The target was citrate lyase holo-[acyl-carrier protein] synthase from Geovibrio, possibly a single domain of it. Its site was a largely helical, leucine-rich surface bordered by charged side chains and loops.

Target sequence: MTRSEELRNKLLEARDARWSLITGLESGEGSLIVISSNMPGEDKAKADGLVSWAATELKKLISAETLQTAQDAAGRAVFMKTLLNPADAKKAGVCLEELHPFCRLLDIDVYSGTTAFGRKEAGLGRRKCLLCGASAADCIRTEKHTHAEAVSAAEKLLSGFHNKNF

Starting 74-residue minibinder: PDTEKMSPEQREAYVLDLLMKVGAHAMLAEWMLADPASAGSIVGTEQMIKLVKNIISMLKEAEKVLKQLKEDLQ

The two are predicted to dock like this:
């Protein structure tokens, strides 16, 4: 098995384990929030500090509590509970994702039960491209940027977080 | 943080950070007020009160630091 295949398998295992956590952490009223990174490249853990910082910032923005932290091949993920409905929880997540340029590296996902609640369901605009400000979906569809360009742009953004001295 | 010990550049960056956070809090409150489900709920109203209280606190802090910057110019 190649190193690339081994990493892919570990990422699939992480995805499955995180889904099991989502289903197991489901509760009644309110919403489950999962803060993770979309950091490209082989070393996902580079963004762990950003993920932890984001969890702290989200607690300043809304009433929420940390249920669990996961660490796996996809890096760090923080699982949080709020009494806010999923639309409002998603709006809060988007406000945080837009706070600093480096917050583009965050994925703040919201679940009501086992149902994901995205930007469209919250009545919000599409996610912007990491490199150019166009829609991320449009850049992927047209293959406008290479993987190496995405990794370089993401590393530059992450350096901005580390330089802020949080 | 001890804003009395900050350089002028540090104070400017700090005020900018406070105002960016005020903007994020205001945006969230605006989006929540536009949604009847949030505006009509106790949980949503409590969250909006928290956002407003945080905005007030951050604006008071920003005003304090801007006064320190003004003093340095005199």
């Amino acid at each position: 098995m190649t190193r690339s295949e081994e990493l892919r398998n570990k990422l699939l295992e992480a995805r499955d384990a995180r889904w099991s956590l989502i289903t197991g952490l489901e509760s009644g009223e309110g919403s489950l929030i999962v803060i993770s990174s979309n950091m490209p490249g082989e070393d996902k853990a580079k963004a762990d500090g950003l993920v932890s910082w984001a969890a702290t910032e989200l607690k300043k923005l809304i009433s929420a509590e940390t249920l669990q932290t996961a660490q796996d091949a996809a890096g760090r993920a923080v699982f949080m509970k709020t009494l806010l409905n999923p639309a409002d929880a998603k709006k809060a997540g988007v406000c945080l994702e837009e706070l600093h340029p480096f917050c583009r590296l965050l994925d703040i996902d919201v679940y009501s039960g086992t149902t994901a609640f995205g930007r469209k369901e919250a009545g919000l605009g599409r996610r912007k491209c990491l490199l150019c400000g166009a829609s991320a979906a449009d850049c992927i569809r047209t293959e406008k940027h290479t993987h190496a360009e995405a990794v370089s742009a993401a590393e530059k953004l992450l350096s901005g977080f580390h330089n802020k001295n949080f | 943080p001890d804003t009395e010990k900050m350089s002028p550049e540090q104070r400017e960056a700090y005020v900018l950070d406070l105002l960016m956070k005020v903007g994020a809090h205001a945006m969230l409150a605006e989006w929540m007020l536009a949604d009847p489900a949030s505006a009509g709920s106790i949980v949503g109203t409590e969250q909006m009160i928290k956002l407003v209280k945080n905005i007030i606190s951050m604006l008071k802090e920003a005003e304090k630091v801007l006064k320190q910057l003004k003093e340095d110019l005199q």

All structures and binding effects here were predicted by computation, and none was an experimental finding. Each design was made from, and compared with, the best one so far, called the incumbent. Changes were always in the binder.

## Design 1

Asparagine in place of Lys21, leucine in place of His25 and tyrosine in place of Leu28 scored far below the start. In the first helix, Lys21 had formed a salt bridge with target Glu57, while the other two met target Leu61. No reliable pose emerged; lost charge pairing and crowding by tyrosine were both plausible causes.

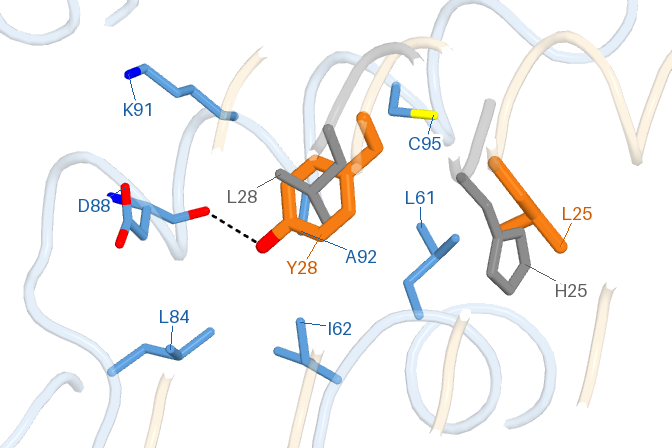
Tyr28 and Leu25 (orange) replacing the old side chains (gray), near target Leu61, Lys91 and Ala92 (blue). Dashes in these pictures mark polar contacts in a single prediction; the text counts only contacts that most of the models share.

## Design 2

Isoleucine in place of Trp31 and histidine in place of Lys50 were predicted to be very harmful. Trp31 had covered target Lys91, Val94, Cys95 and Leu124, and Lys50 had rested against target Ile62. The binder could not be placed confidently, perhaps because isoleucine cannot span a tryptophan's footprint.

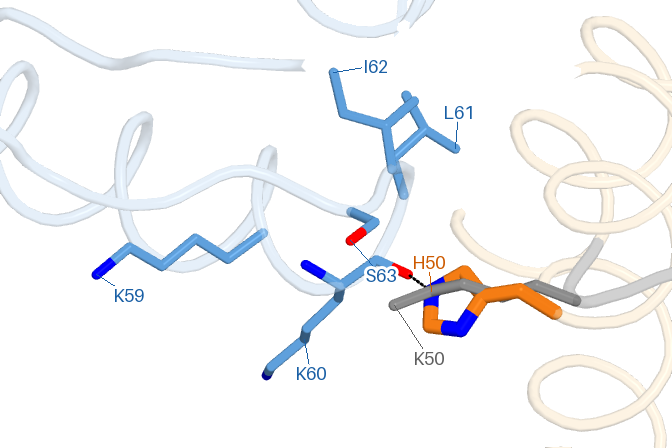
Histidine in place of Lys50, near target Lys59 through Ser63.

## Design 3

With histidine in place of Ser38 and phenylalanine in place of Val43, the design was predicted to bind much worse. Position 38, in the second helix, still hydrogen-bonded to target Asp88, and position 43, in the third, still met target Leu83 and Leu84. The contacts did not explain the loss.

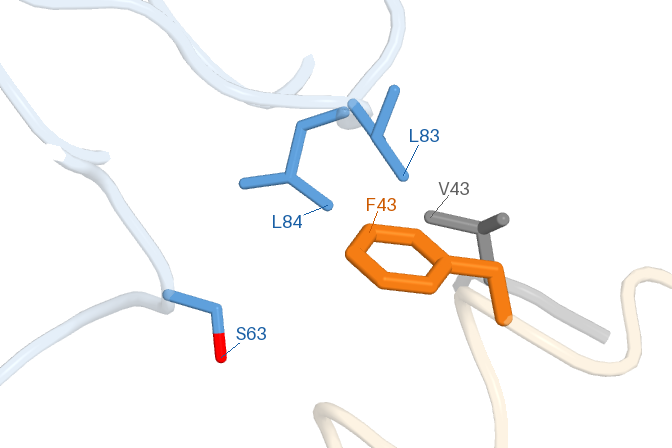
Phenylalanine in place of Val43, beside target Leu83 and Leu84.

## Design 4

Tryptophan in place of Met20, threonine in place of Val43 and glutamate in place of Lys70 were strongly disfavored by the calculation. Trp20 kept target Leu99 and His100 and added Pro101, while position 70 stayed off the interface. Thr43 retained its neighbors, though its hydroxyl may have suited those target leucines poorly.

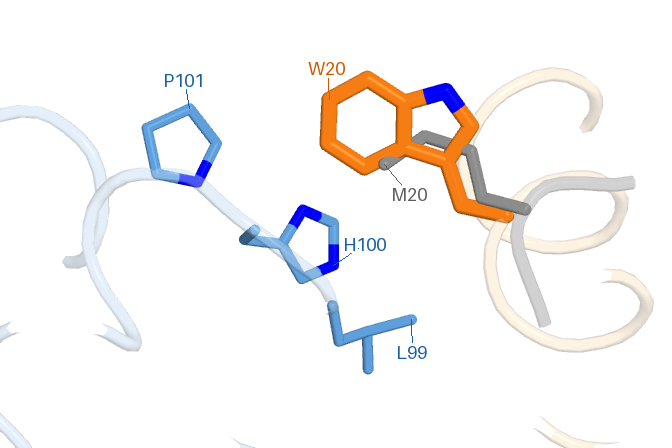
Tryptophan in place of Met20, with target Leu99, His100 and Pro101.

## Design 5

Proline in place of Lys21, glutamate in place of Lys50 and aspartate in place of Asn54 scored far below the incumbent, with no dependable pose. Proline removed the charge that had paired with target Glu57 and may have distorted the helix. Asn54 had hydrogen-bonded to the backbone of target Lys60, and aspartate lacks its donor group.

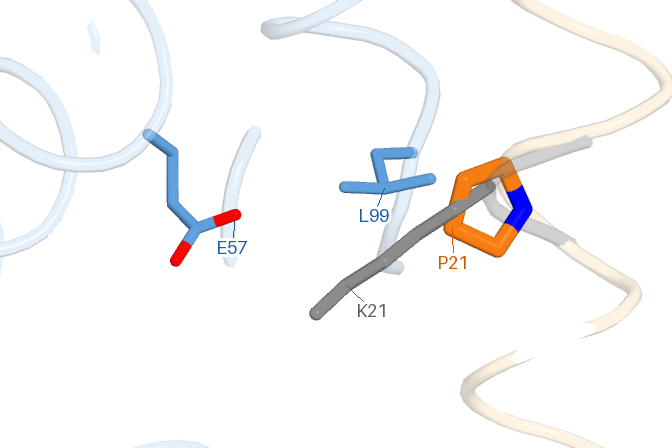
Proline in place of Lys21, overlaid on the earlier pose near target Glu57 and Leu99.

## Design 6

Isoleucine in place of both Met20 and Leu51, with arginine in place of Lys21, was predicted to be harmless, but the incumbent stayed. Arginine preserved the salt bridge to target Glu57. Ile20 lost target His100, Lys50 lost target Ile62, and Ile51 only grazed target Leu61; a new hydrogen bond from His25 to the target backbone may have compensated.

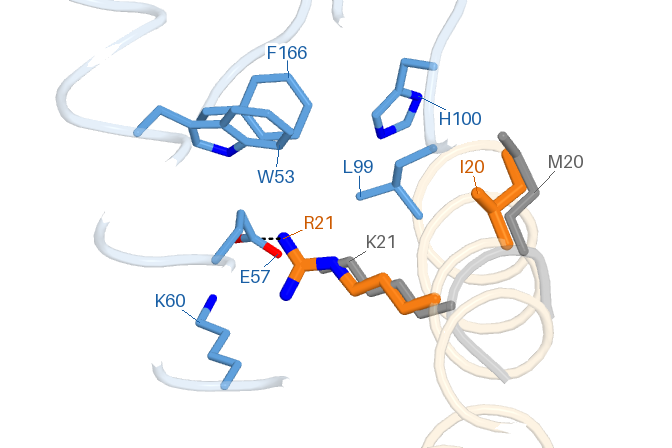
The changes to Arg21 and Ile20, near target Glu57, Leu99 and His100.

## Design 7

Leucine in place of Asp17, alanine in place of Lys50 and aspartate in place of Asn54 proved far inferior by the score. Asp17 had only brushed target His100, whereas the other two had engaged target Ile62 and Lys60. Weakening that third-helix grip was a possible cause, but the new pose was too uncertain to tell.

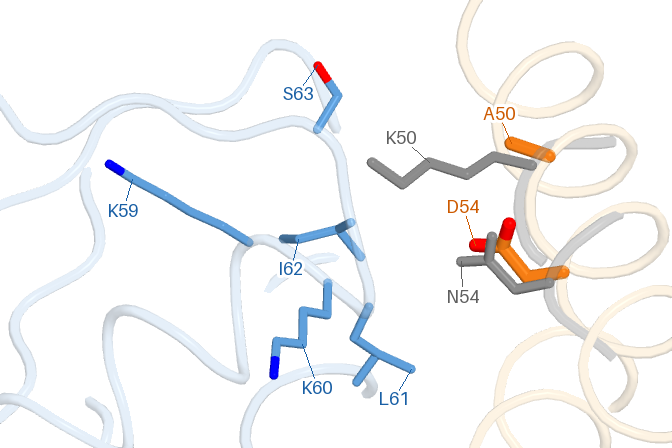
The changes to Ala50 and Asp54, near target Lys60 and Ile62.

## Design 8

A design with leucine in place of Trp31, glutamine in place of Asp35 and valine in place of Lys50 was predicted to bind far worse. It found no convincing pose. Target Lys91 had contacted both the tryptophan ring and the loop aspartate, so removing both may have undermined one anchoring point.

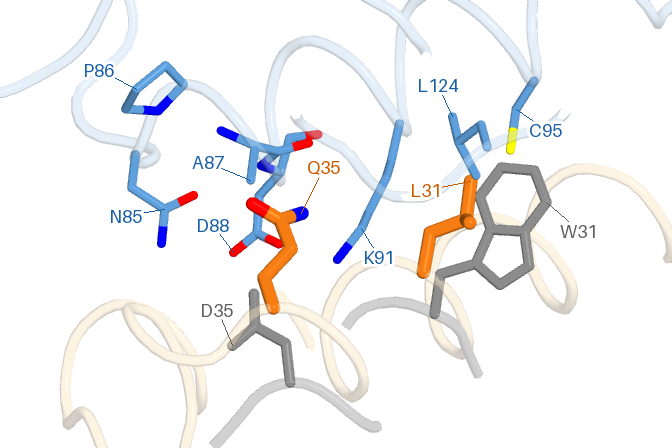
The changes to Gln35 and Leu31, overlaid on the earlier pose near target Asp88, Lys91 and Cys95.

## Design 9

Valine in place of Leu28 and lysine in place of Asp35 were heavily disfavored by the calculation, leaving the pose unresolved. Valine may have been too short to reach leucine's partners, target Leu61, Lys91 and Ala92. The charge reversal also sacrificed the salt bridge to target Lys91.

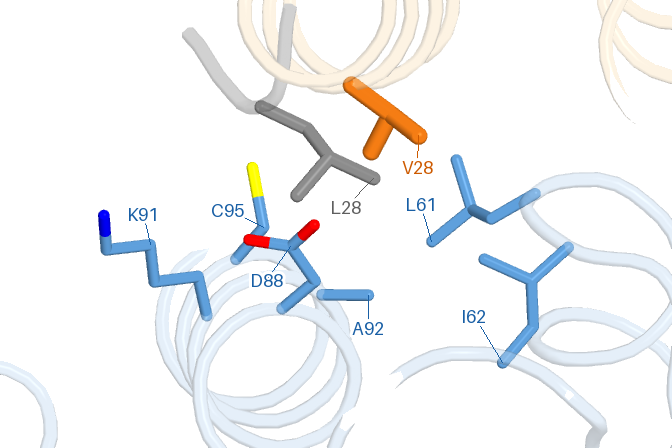
Valine in place of Leu28, near target Leu61, Lys91 and Ala92.

## Design 10

Glutamate in place of Asp17 and arginine in place of Met20 scored above the incumbent, and both were carried forward. One methylene longer than aspartate, Glu17 hydrogen-bonded to target His100, formed a salt bridge with target Lys164 and met target Phe166. Arg20 kept methionine's packing against target His100 but not Leu99. Glutamate's reach was a plausible explanation, though the changes came together.

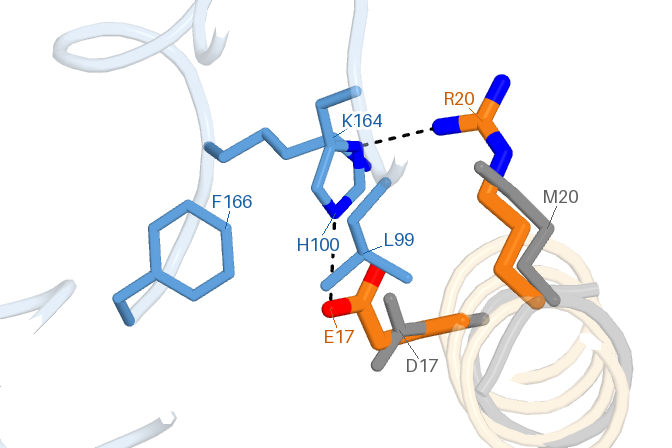
The changes to Arg20 and Glu17, with target Leu99, His100, Lys164 and Phe166.

## Design 11

Valine in place of Arg20, leucine in place of Met27 and glutamate in place of Trp31 were predicted to be severely harmful. Position 20 traded target His100 for Leu99, and position 27 lost target Cys95. Tryptophan's broad contact gave way to a backbone hydrogen bond with target Lys91, probably leaving nonpolar surface uncovered.

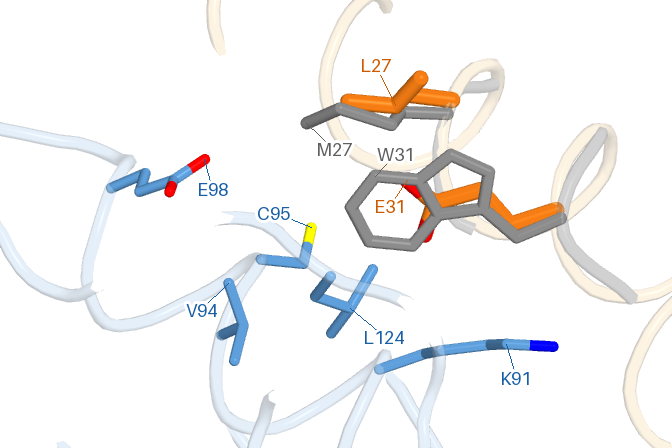
The changes to Glu31 and Leu27, near target Lys91, Val94, Cys95 and Leu124.

## Design 12

Isoleucine in place of Leu28 and asparagine in place of Lys50 scored far lower, without a trustworthy pose. Isoleucine branches closer to the backbone and may have fitted badly between target Leu61 and Ala92. Asparagine lacked the length with which lysine had reached target Ile62 and the backbone of target Lys59.

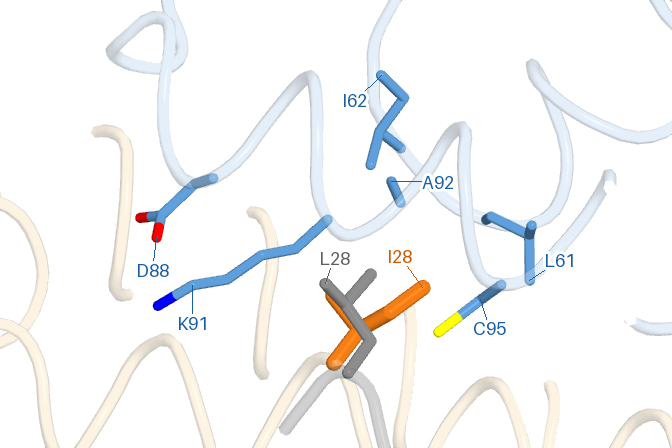
Isoleucine in place of Leu28, near target Leu61, Lys91 and Ala92.

## Design 13

With aspartate in place of Glu17 and threonine in place of Asp35, the design was much inferior by the score. Hydrogen bonds to target His100 and Lys91 were present, and Ser38 gained one to target Asn85. However, the salt bridges to target Lys164 and Lys91 disappeared, suggesting that hydrogen bonds were poor substitutes.

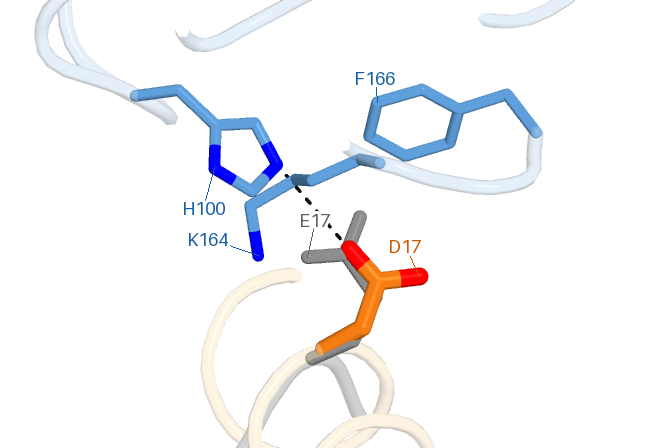
Aspartate in place of Glu17, with target His100, Lys164 and Phe166.

## Design 14

Glutamate in place of both Gln10 and Gln47, with arginine in place of Lys50, was strongly disfavored by the calculation. Position 10 was peripheral. Glu47 lost glutamine's hydrogen bond to the backbone of target Leu61, although Arg50 gained one there. A charge beside target Ile62 and Leu84 may have been costly despite added bonding to target Ser63.

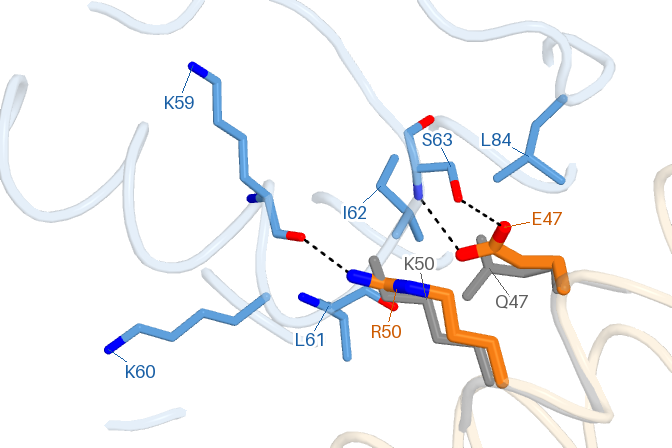
The changes to Glu47 and Arg50, near target Leu61, Ile62, Ser63 and Leu84.

## Design 15

Isoleucine in place of both Val15 and Val65, with glutamine in place of Met27, was predicted to be helpful, giving a new incumbent. Gln27 lay against target Cys95 as methionine had, and neither isoleucine steadily touched the target. The contacts offered no explanation; better packing within the binder was one possibility.

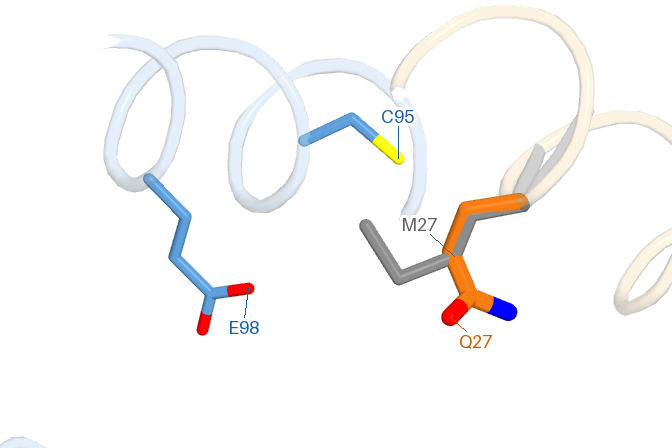
Glutamine in place of Met27, near target Cys95 and Glu98.

## Design 16

Valine in place of both Tyr14 and Ala24, with aspartate in place of Gln47, scored far below the incumbent. Val24 pressed against target Leu61, Cys95 and Leu99, while Glu17 and Arg20 lost packing contacts, hinting at a displaced helix. Asp47, like glutamate earlier, lost the bond to the backbone of target Leu61.

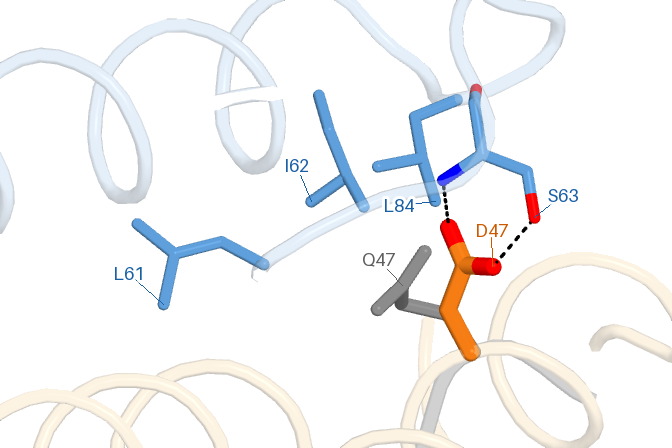
Aspartate in place of Gln47, near target Leu61, Ile62, Ser63 and Leu84.

## Design 17

Valine in place of Tyr14, tryptophan in place of Glu17 and asparagine in place of Lys21 scored about level with the incumbent and were not kept. The salt bridge to target Glu57 and hydrogen bond to target His100 vanished. Nonpolar contact may have offset this: Trp17 lay against target Trp53, Leu99 and Phe166, and Val14 also met that phenylalanine.

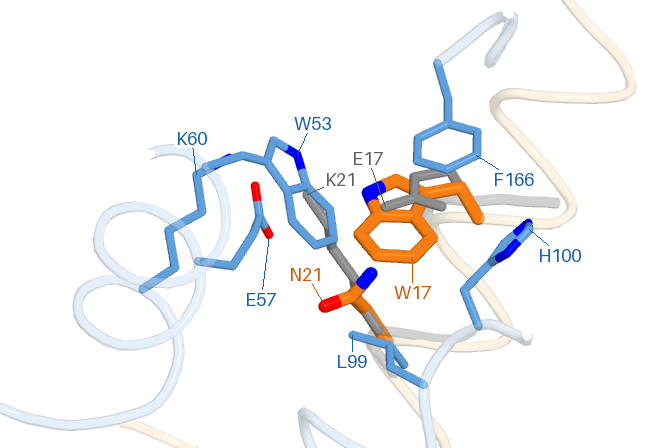
The changes to Trp17 and Asn21, near target Trp53, Glu57, Leu99 and Phe166.

## Design 18

With lysine in place of Glu4, glutamate in place of Ala13 and aspartate in place of Leu16, the design was predicted to bind better and became the incumbent. Lys4 made no steady contact, position 13 lost target Asn165, and Asp16 only skimmed target Lys164. The contacts left the gain unexplained, though longer-range attraction to that lysine was conceivable.

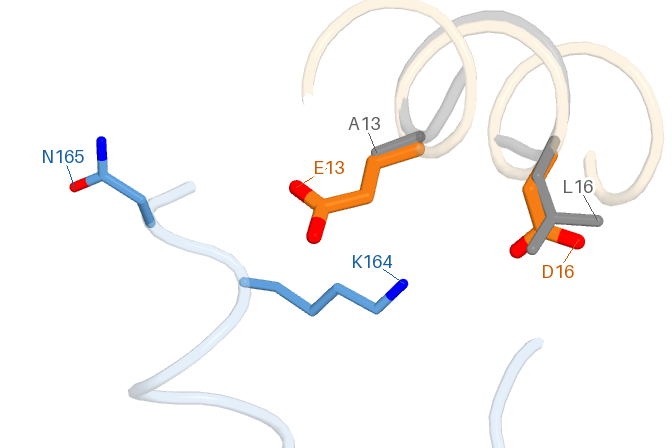
The changes to Glu13 and Asp16, near target Lys164 and Asn165.

## What the predictions favored

Design 18 was the overall best and scored far above the start. It carried Lys4, Glu13, Ile15, Asp16, Glu17, Arg20, Gln27 and Ile65.

Final sequence: PDTKKMSPEQREEYIDELLRKVGAHAQLAEWMLADPASAGSIVGTEQMIKLVKNIISMLKEAEKILKQLKEDLQ

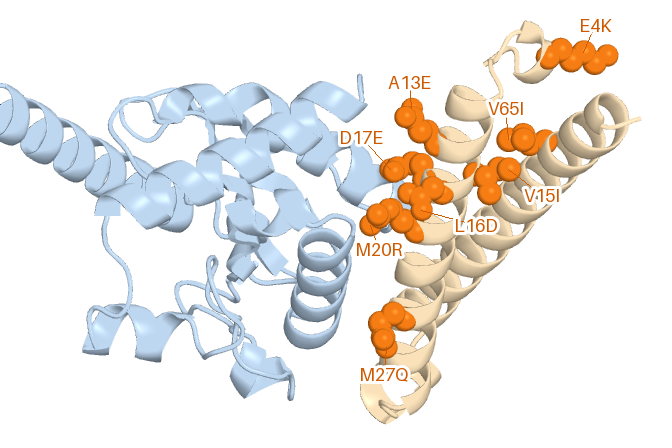
The final complex, with the target pale blue, the binder pale orange and side chains changed from the start as orange spheres.

The predictions favored a nonpolar center on the binder's first helix: leucine at 28 against target Leu61 and Ala92, and tryptophan at 31 across target Lys91, Val94, Cys95 and Leu124. Around it they favored aspartate at 35 for target Lys91, neutral amides at 47 and 54 for the target backbone, and lysine at 50 along target Ile62.

Positions 17 to 21 allowed more variety. Glutamate at 17 with arginine at 20 was favored near target His100, while tryptophan at 17 and arginine or asparagine at 21 were tolerated in particular combinations.

Because changes always came in groups, the warnings remained inferences. The calculation disfavored designs that reshaped Leu28, shrank Trp31, removed the negative charge at 35, replaced Val43 or Lys50, put acids at 47 or 54, or introduced proline into the first helix.